User: What surface does this minibinder cover on its target, the DUF309 domain-containing protein from Sorangium?

Target sequence: MRSPDPELDAIVQSGLEAYSAGLFFEAHERWEVGWREERHPARKAFLQGLILVAAAMHKLTRMKSPSGAVRLLRKAHARLEGVPEGMGGLKVGLLSDDVLRAASAIERRAREGETERDASVLPRMELAGEGASSAPGGARPGA

Starting binder, 80 residues: DLAAVLAEDEDDFDYSDDDDFVIHNYIARRAAQGDPDYRRLLRRFIALNRDIDEVGGDDPELRRRMRRLLRRLRRLVRAA

A model of the two together, with the target as the first chain:
């Protein structure tokens, strides 16, 4: 379901661009601009969740703190609970699940020291309307 | 925003996960510009933040060290 708020979608996609490039501080900054002015509780919680994911990845990769990253990811998951599916144009349920997966993977890696066999710990942020431009199923019958 | 984080009264400053992210980015940027005070501060900040994270947040001695470090940061920022 598409978000009816194109302004929110633009803010989300702006930060997602930085996030996908591994620029987690930049992603945090771009989402925070929207978060500061947002007044709707669900939208504010959603943006705070994204902000916390970016902060967690910065903690992990730049500050070398797995414990801090896990704590922030669990806070992000709490913020994403109850956020309507499709908010900001994202698959919110998938993100919420992947945040928990990432937190668990980081904890296990810190405890056991595993390295190359682990899946990526980066939480995946997928657009609800697919990545390329097509409707579900790859093509629309009509146009 | 670093300015918002550092504007708090020293006695009321409550170091938090969101604040350390902004603080780290500022110190790291200044250290990358070659300032030896910021290079030293960066190493201490990273080590201390990691120690705080490992104990789950509430060690009074570690928090006191962090407040002292942030007072030094505040002085460096004001001097610039």
């Amino acid at each position: 379901m598409r978000s009816p708020d194109p302004e929110l979608d633009a803010i989300v996609q702006s930060g997602l661009e930085a996030y996908s490039a591994g620029l987690f501080f930049e992603a945090h900054e771009r989402w925070e601009v929207g978060w500061r002015e947002e007044r709707h509780p669900a939208r504010k919680a959603f943006l705070q969740g994204l902000i916390l994911v970016a902060a967690a990845m910065h903690k992990l990769t730049r500050m070398k703190s797995p414990s801090g990253a896990v704590r922030l990811l669990r806070k992000a998951h709490a913020r994403l609970e109850g956020v309507p599916e499709g908010m900001g144009g994202l698959k919110v349920g998938l993100l919420s699940d992947d945040v928990l997966r990432a937190a668990s993977a980081i904890e296990r890696r810190a405890r056991e020291g595993e390295t190359e066999r682990d899946a990526s710990v980066l939480p995946r942020m997928e657009l609800a309307g697919e990545g390329a431009s097509s409707a579900p199923g790859g093509a629309r019958p009509g146009a | 925003d670093l300015a918002a984080v550092l504007a708090e009264d020293e006695d009321d400053f409550d170091y938090s996960d969101d604040d350390d992210f902004v603080i780290h980015n500022y110190i790291a940027r200044r250290a990358a510009q070659g300032d030896p005070d910021y290079r030293r501060l960066l190493r201490r900040f990273i080590a201390l933040n990691r120690d705080i994270d490992e104990v789950g947040g509430d060690d009074p001695e570690l928090r006191r060290r962090m407040r002292r470090l942030l007072r030094r940061l505040r002085r460096l920022v004001r001097a610039a």

Expert: It covers a mostly helical patch. The target's Phe25, His28, Ala55 and His58 form an aromatic and nonpolar area, with Met63 nearby, while Lys59, Arg62, Arg71 and Lys75 supply positive charge. The binder meets this surface with its second and third helices. All structures and binding effects here are computed, not measured, and may be mistaken.

User: For the first round, assess whether the binder mutation Asn49Tyr damages binding.

Expert: It does; predicted binding suffers badly. Asn49, in the third helix, hydrogen-bonds to target Lys59 and rests against Met63. With tyrosine, no reliable placement of the binder emerges, perhaps because the ring is too large for this spot. The starting design remains the current lead.

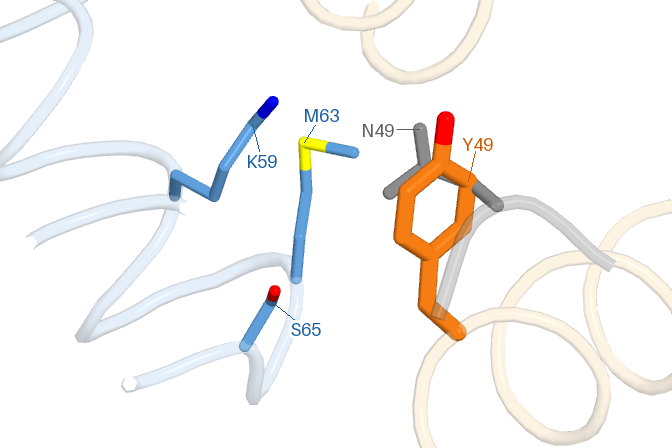
Asn49Tyr, with the old side chain in gray, the new one in orange, and target Lys59, Met63 and Ser65 in blue. Here and below, any dashes link polar atoms that lie close in one sampled model; only those that persist from model to model count as bonds in the text.

User: Rank Phe21Leu against the current lead: which binds more strongly?

Expert: The variant appears far stronger in the prediction. Phe21, in the second helix, sits against target Phe25, His28, Ala55 and His58. Leucine keeps these partners and adds Lys59, suggesting that a smaller, branched hydrophobic group fits better than a flat ring. The gain comes even though binder Asp18 now lies near the similarly charged target Glu32. This becomes the current lead.

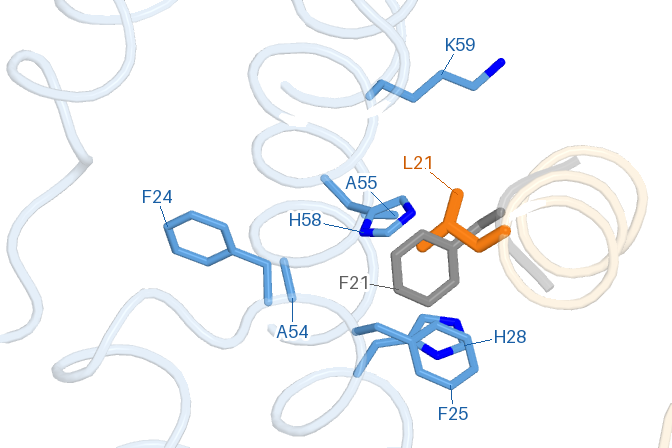
Phe21Leu among target Phe25, His28, Ala55, His58 and Lys59.

User: Is binding gained or reduced with Tyr15Glu/Phe45Tyr?

Expert: Sharply reduced, according to the model. Tyr15 is a loop residue with no lasting target contact, while Phe45, in the third helix, leans on target Met63. The variant has no dependable bound arrangement. An added hydroxyl may suit that nonpolar contact poorly, but either mutation could be responsible.

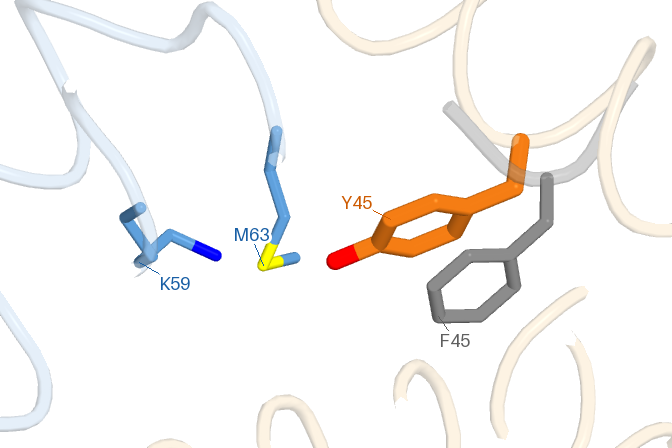
Phe45Tyr beside target Lys59 and Met63.

User: Predict the consequence of Ala3Glu/Asp20Gly for target engagement.

Expert: Probably stronger engagement. Position 3, in the first helix, has no persistent target contact before or after. Asp20, in the second, forms a salt bridge with target Lys59 and lies against Met63, whereas glycine only grazes Met63. The contacts don't explain the gain, and neither mutation can be credited alone. Both join Leu21 in the current lead, where binder Asp17 pairs with Lys59.

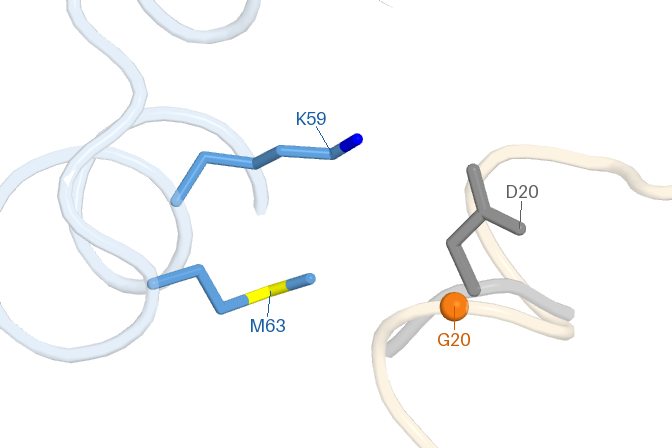
Asp20Gly near target Lys59 and Met63.

User: In terms of binding, is Val22Tyr/His24Asn an improvement or a regression?

Expert: A large predicted regression. Both positions are in the second helix. Val22 only brushes target Phe25, but His24 hydrogen-bonds to target His58 and the Arg62 backbone while nestling against Arg62 and Met63. The variant cannot be placed with confidence, and this round doesn't separate the two mutations.

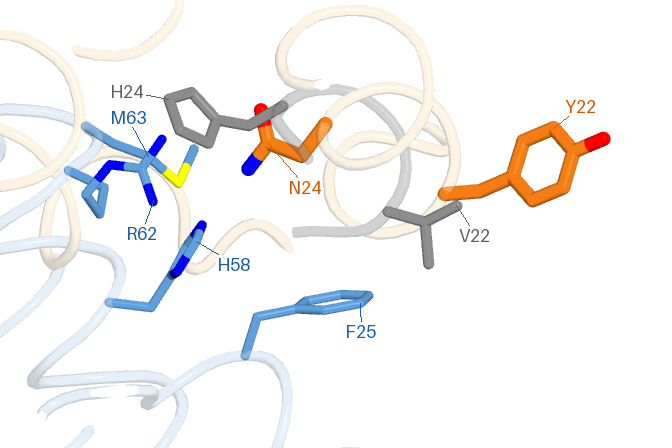
Val22Tyr/His24Asn, overlaid on the earlier design's pose, with target Phe25, His58, Arg62 and Met63.

User: Assess whether Asp18Ser/Val22Tyr damages binding.

Expert: It does; modelled binding drops. At position 18, in the second helix, serine keeps aspartate's hydrogen bond to target His28 and removes the like charge near Glu32. Tyr22 lies against target Phe25, His28 and Glu32, hydrogen-bonding to the last. However, binder Asp17 loses its salt bridges to target Lys59 and Arg71 and its contact with Leu72, which may outweigh the local gains.

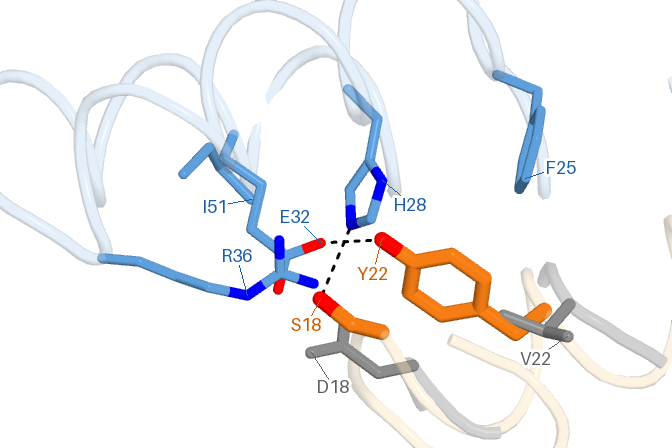
Asp18Ser/Val22Tyr with target Phe25, His28, Glu32 and Arg36.

User: Which binds more strongly, Asp17Gln/Glu54Asn or the current lead?

Expert: The current lead is predicted to. In the second helix, Gln17 still touches target Leu72 but lacks aspartate's salt bridges to Lys59 and Arg71. In the third, Asn54 preserves glutamate's hydrogen bond to target Ser67, and binder Asp53 gains a backbone hydrogen bond with target Arg71. Losing negative charge against a basic surface is a plausible cause, and both mutations remove some.

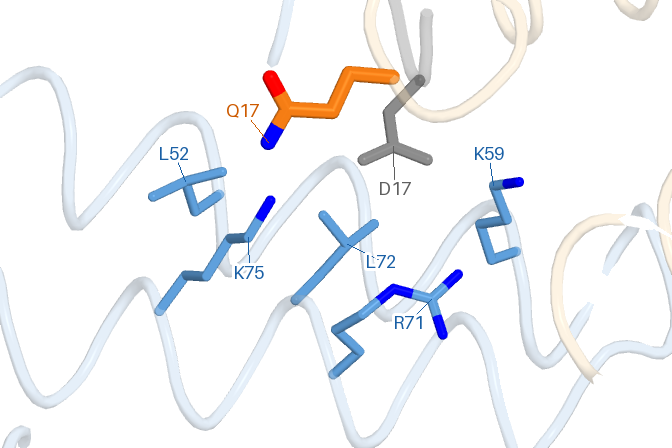
Asp17Gln facing target Lys59, Arg71, Leu72 and Lys75.

User: Is binding gained or reduced with Val22Tyr/Arg39Ala?

Expert: Greatly reduced, as computed. Tyr22 goes well beyond valine's light touch, meeting target Phe25, His28 and Glu29 and hydrogen-bonding to Glu29 and Glu32. Position 39, in the third helix, holds no regular target contact as either residue. These contacts leave the loss unexplained.

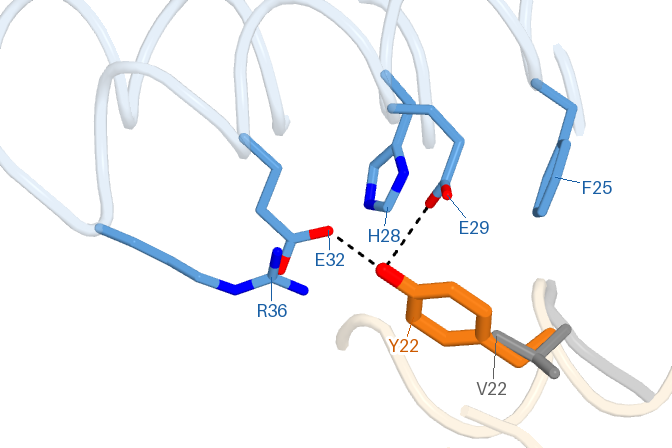
Val22Tyr with target Phe25, His28, Glu29, Glu32 and Arg36.

User: Predict the consequence of His24Asn alone.

Expert: Probably much weaker engagement, with no trustworthy bound structure. Asparagine can form hydrogen bonds, but it is shorter and has no ring. It likely cannot reach both target His58 and the Arg62 backbone while covering Met63 as histidine does.

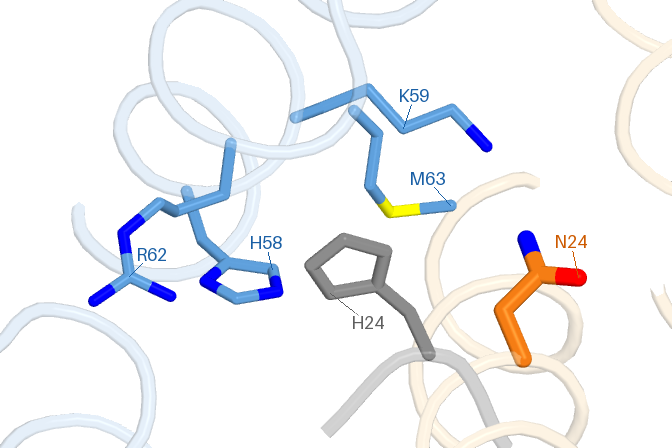
His24Asn beside target His58, Lys59, Arg62 and Met63.

User: Is Glu8Leu/His24Asn an improvement or a regression over the current lead?

Expert: A severe regression in the model, which again finds no convincing placement. Glu8 is in a loop and has no stable contact with the target. Leucine there doesn't make up for the loss of His24, which is damaging enough by itself.

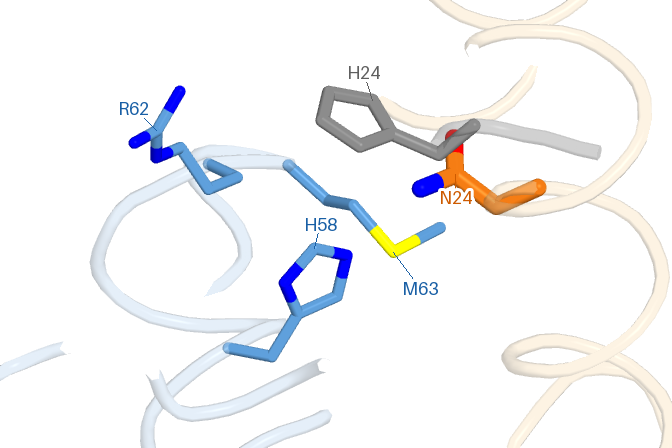
His24Asn with target His58, Arg62 and Met63.

User: Assess whether Val22Tyr/Ala80Asp damages binding.

Expert: It does; expected binding falls steeply, and the binder's position becomes uncertain. Ala80 is the chain's last residue and makes no sustained target contact. Suspicion therefore falls on the tyrosine near target Phe25, although the aspartate could contribute.

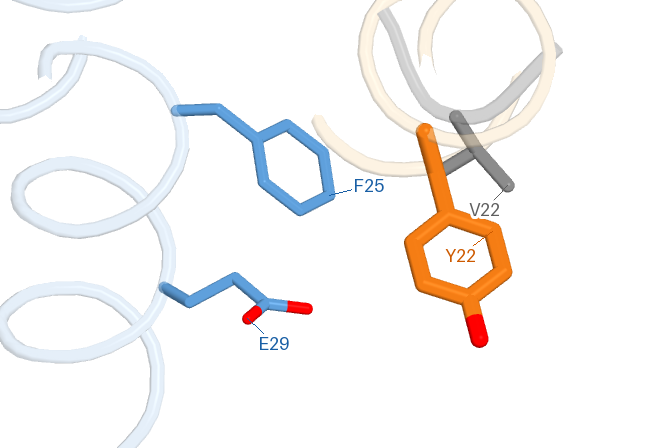
Val22Tyr near target Phe25 and Glu29.

User: Rank Asp17Pro/Asn49Phe against the current lead.

Expert: The current lead binds far more strongly in the prediction, and the variant has no credible pose. Proline removes the charge that pairs with target Lys59 and Arg71 and may distort the second helix. Phenylalanine cannot make Asn49's hydrogen bond to Lys59 and, like the earlier tyrosine, adds bulk beside target Met63. Either could account for the result.

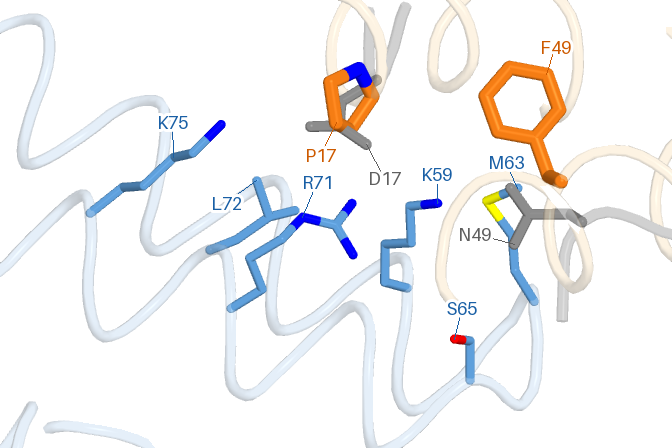
Asp17Pro/Asn49Phe with target Lys59, Met63, Arg71 and Leu72.

User: Is binding gained or reduced with Phe45Trp/Glu54Arg?

Expert: Heavily reduced, the model suggests, with no well-defined complex. Tryptophan enlarges the ring against target Met63 and could crowd it. Arginine replaces the acidic partner of target Ser67 with a positive charge, near an already basic surface. Their separate effects are unknown.

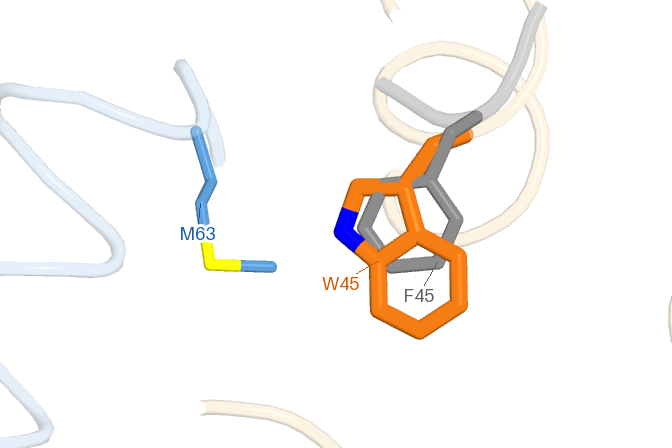
Phe45Trp, overlaid on the earlier design's pose, next to target Met63.

User: Predict the consequence of Val22Tyr by itself.

Expert: Probably much weaker engagement. Tyrosine again settles against target Phe25, His28 and Glu29, with hydrogen bonds to Glu29 and Glu32, while binder Asp17 loses its salt bridge to target Lys59. The ring may disturb how the second helix sits, though contacts alone don't establish that. Every variant with Tyr22 so far falls behind, so a better-connected side chain need not mean a better design.

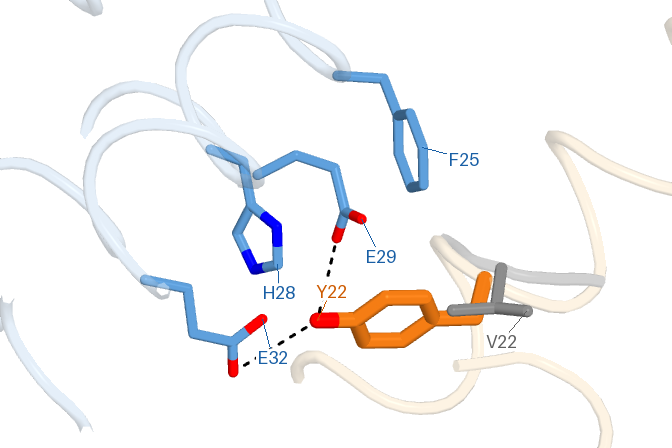
Val22Tyr against target Phe25, His28, Glu29 and Glu32.

User: Is Ile46Phe/Arg50Trp an improvement or a regression?

Expert: A major regression is predicted. In the third helix, Ile46 just skims target Arg62, Met63 and Lys64, and Arg50 lies along the target's loop at Lys64 and Ser65. With both aromatic rings, the binder has no reliable placement. There may be too little room along this loop, though neither ring can be singled out.

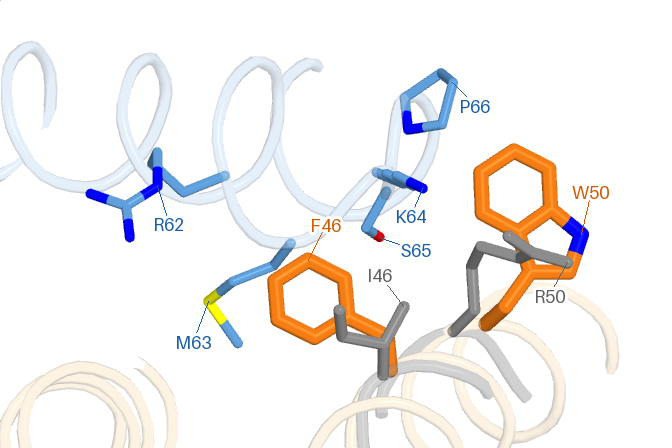
Ile46Phe/Arg50Trp, overlaid on the earlier design's pose, beside the target stretch from Arg62 to Pro66.

User: Assess whether Asp18Ser alone damages binding.

Expert: It does; computed binding declines. Serine retains the hydrogen bond to target His28 and removes the apparent repulsion with Glu32, but binder His24 loses its hydrogen bond to the target's Arg62 backbone. Aspartate may help position the helix, or its charge may suit the basic patch overall. Relieving a like-charge pairing doesn't pay off here.

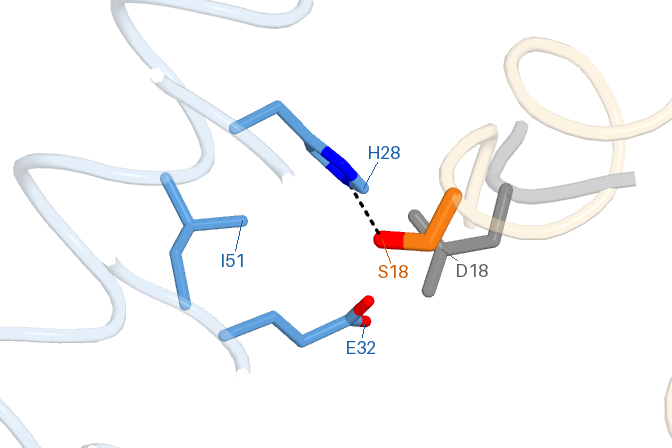
Asp18Ser with target His28, Glu32 and Ile51.

User: Rank Glu54Lys against the current lead.

Expert: The current lead is expected to bind much more strongly, and the variant's pose is unresolved. Glutamate accepts a hydrogen bond from target Ser67, which a lysine side chain cannot do. The variant with neutral Asn54 keeps that bond and loses less, while the one with Arg54 also fares very poorly. Together these suggest that positive charge is unwelcome here.

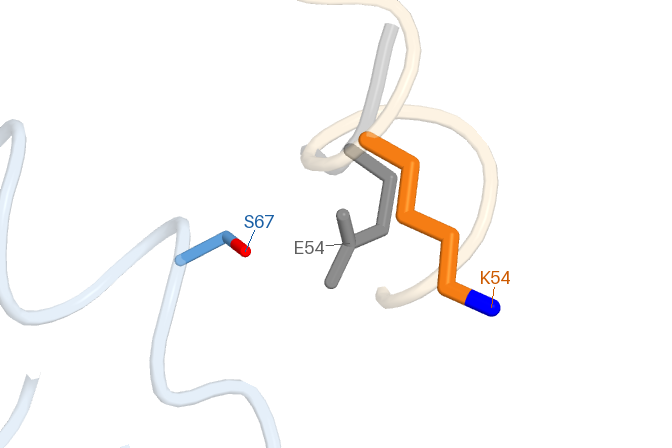
Glu54Lys, overlaid on the earlier design's pose, next to target Ser67.

User: Is binding gained or reduced with Asn25Ser?

Expert: Strongly reduced in the prediction, with no secure placement. Asn25, in the binder's second helix, rests against the ring of target Phe25. Serine is also polar but shorter, so it may leave that ring poorly covered, though so modest a contact doesn't fully explain so large a loss.

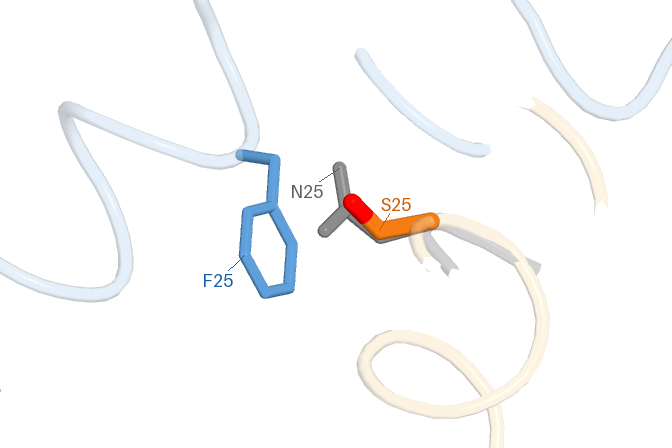
Asn25Ser beside target Phe25.

User: Predict the consequence of Asp17Gln/Leu21Gln for target engagement.

Expert: Probably far weaker engagement, and no dependable complex emerges. Gln17 gives up the charge facing target Lys59 and Arg71, and Gln21 puts a polar amide where leucine fits among target Phe25, His28, Ala55 and His58. The earlier Gln17 variant keeps its pose and loses less, which points toward position 21 without isolating it.

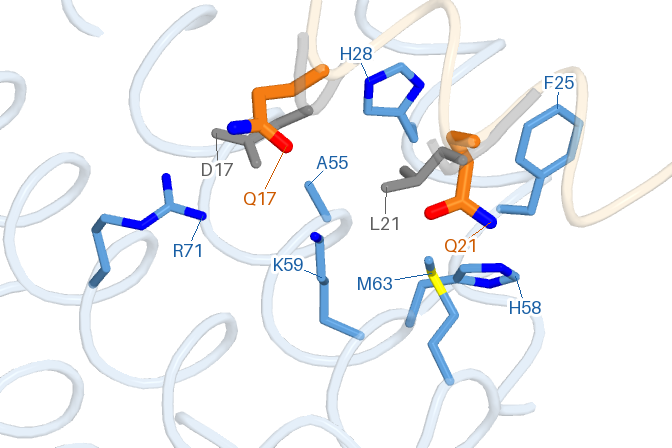
Asp17Gln/Leu21Gln with target Phe25, His28, Ala55, His58, Lys59 and Arg71.

User: Which design is best overall, and what does this target want from a binder?

Expert: The best carries Ala3Glu/Asp20Gly/Phe21Leu. It is predicted to bind far better than the starting design, with a confidently modelled interface.

Final binder: DLEAVLAEDEDDFDYSDDDGLVIHNYIARRAAQGDPDYRRLLRRFIALNRDIDEVGGDDPELRRRMRRLLRRLRRLVRAA

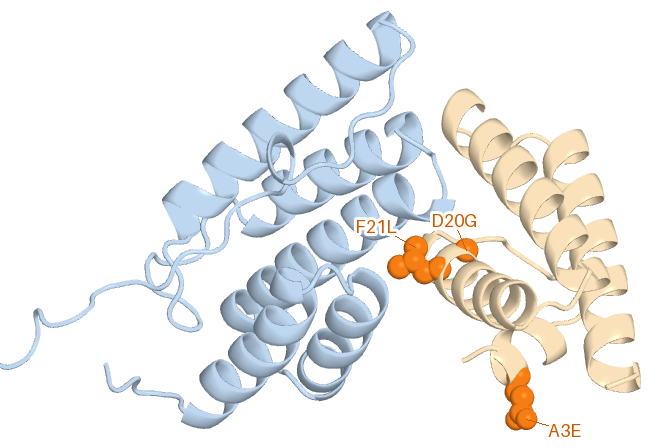
The final complex, with the target in pale blue, the binder in pale orange, and side chains that differ from the start as orange spheres.

The predictions favor a compact hydrophobic side chain at binder position 21, with leucine filling the site around target Phe25, His28, Ala55 and His58. In the same helix they favor His24 reaching target His58 and Arg62, Asn25 against target Phe25, Asp18 bonded to target His28, and valine over tyrosine at position 22.

They also favor acidic residues facing the basic region. Binder Asp17 and Asp53 both pair with target Lys59 and Arg71, although no round mutates Asp53, and binder Glu54 bonds to target Ser67. Not every salt bridge is needed, since the best design does without Asp20. Around target Met63 and the adjoining loop, the binder's original Phe45, Ile46, Asn49 and Arg50 remain preferred, though only Asn49 is changed on its own.

The predictions argue against positive charge at binder position 54, shorter side chains at 24 and 25, and bulky rings at 22 and 49. With less certainty, because these come from paired mutations, they also disfavor neutralizing position 17, making 21 polar, and adding bulk at 45, 46 or 50.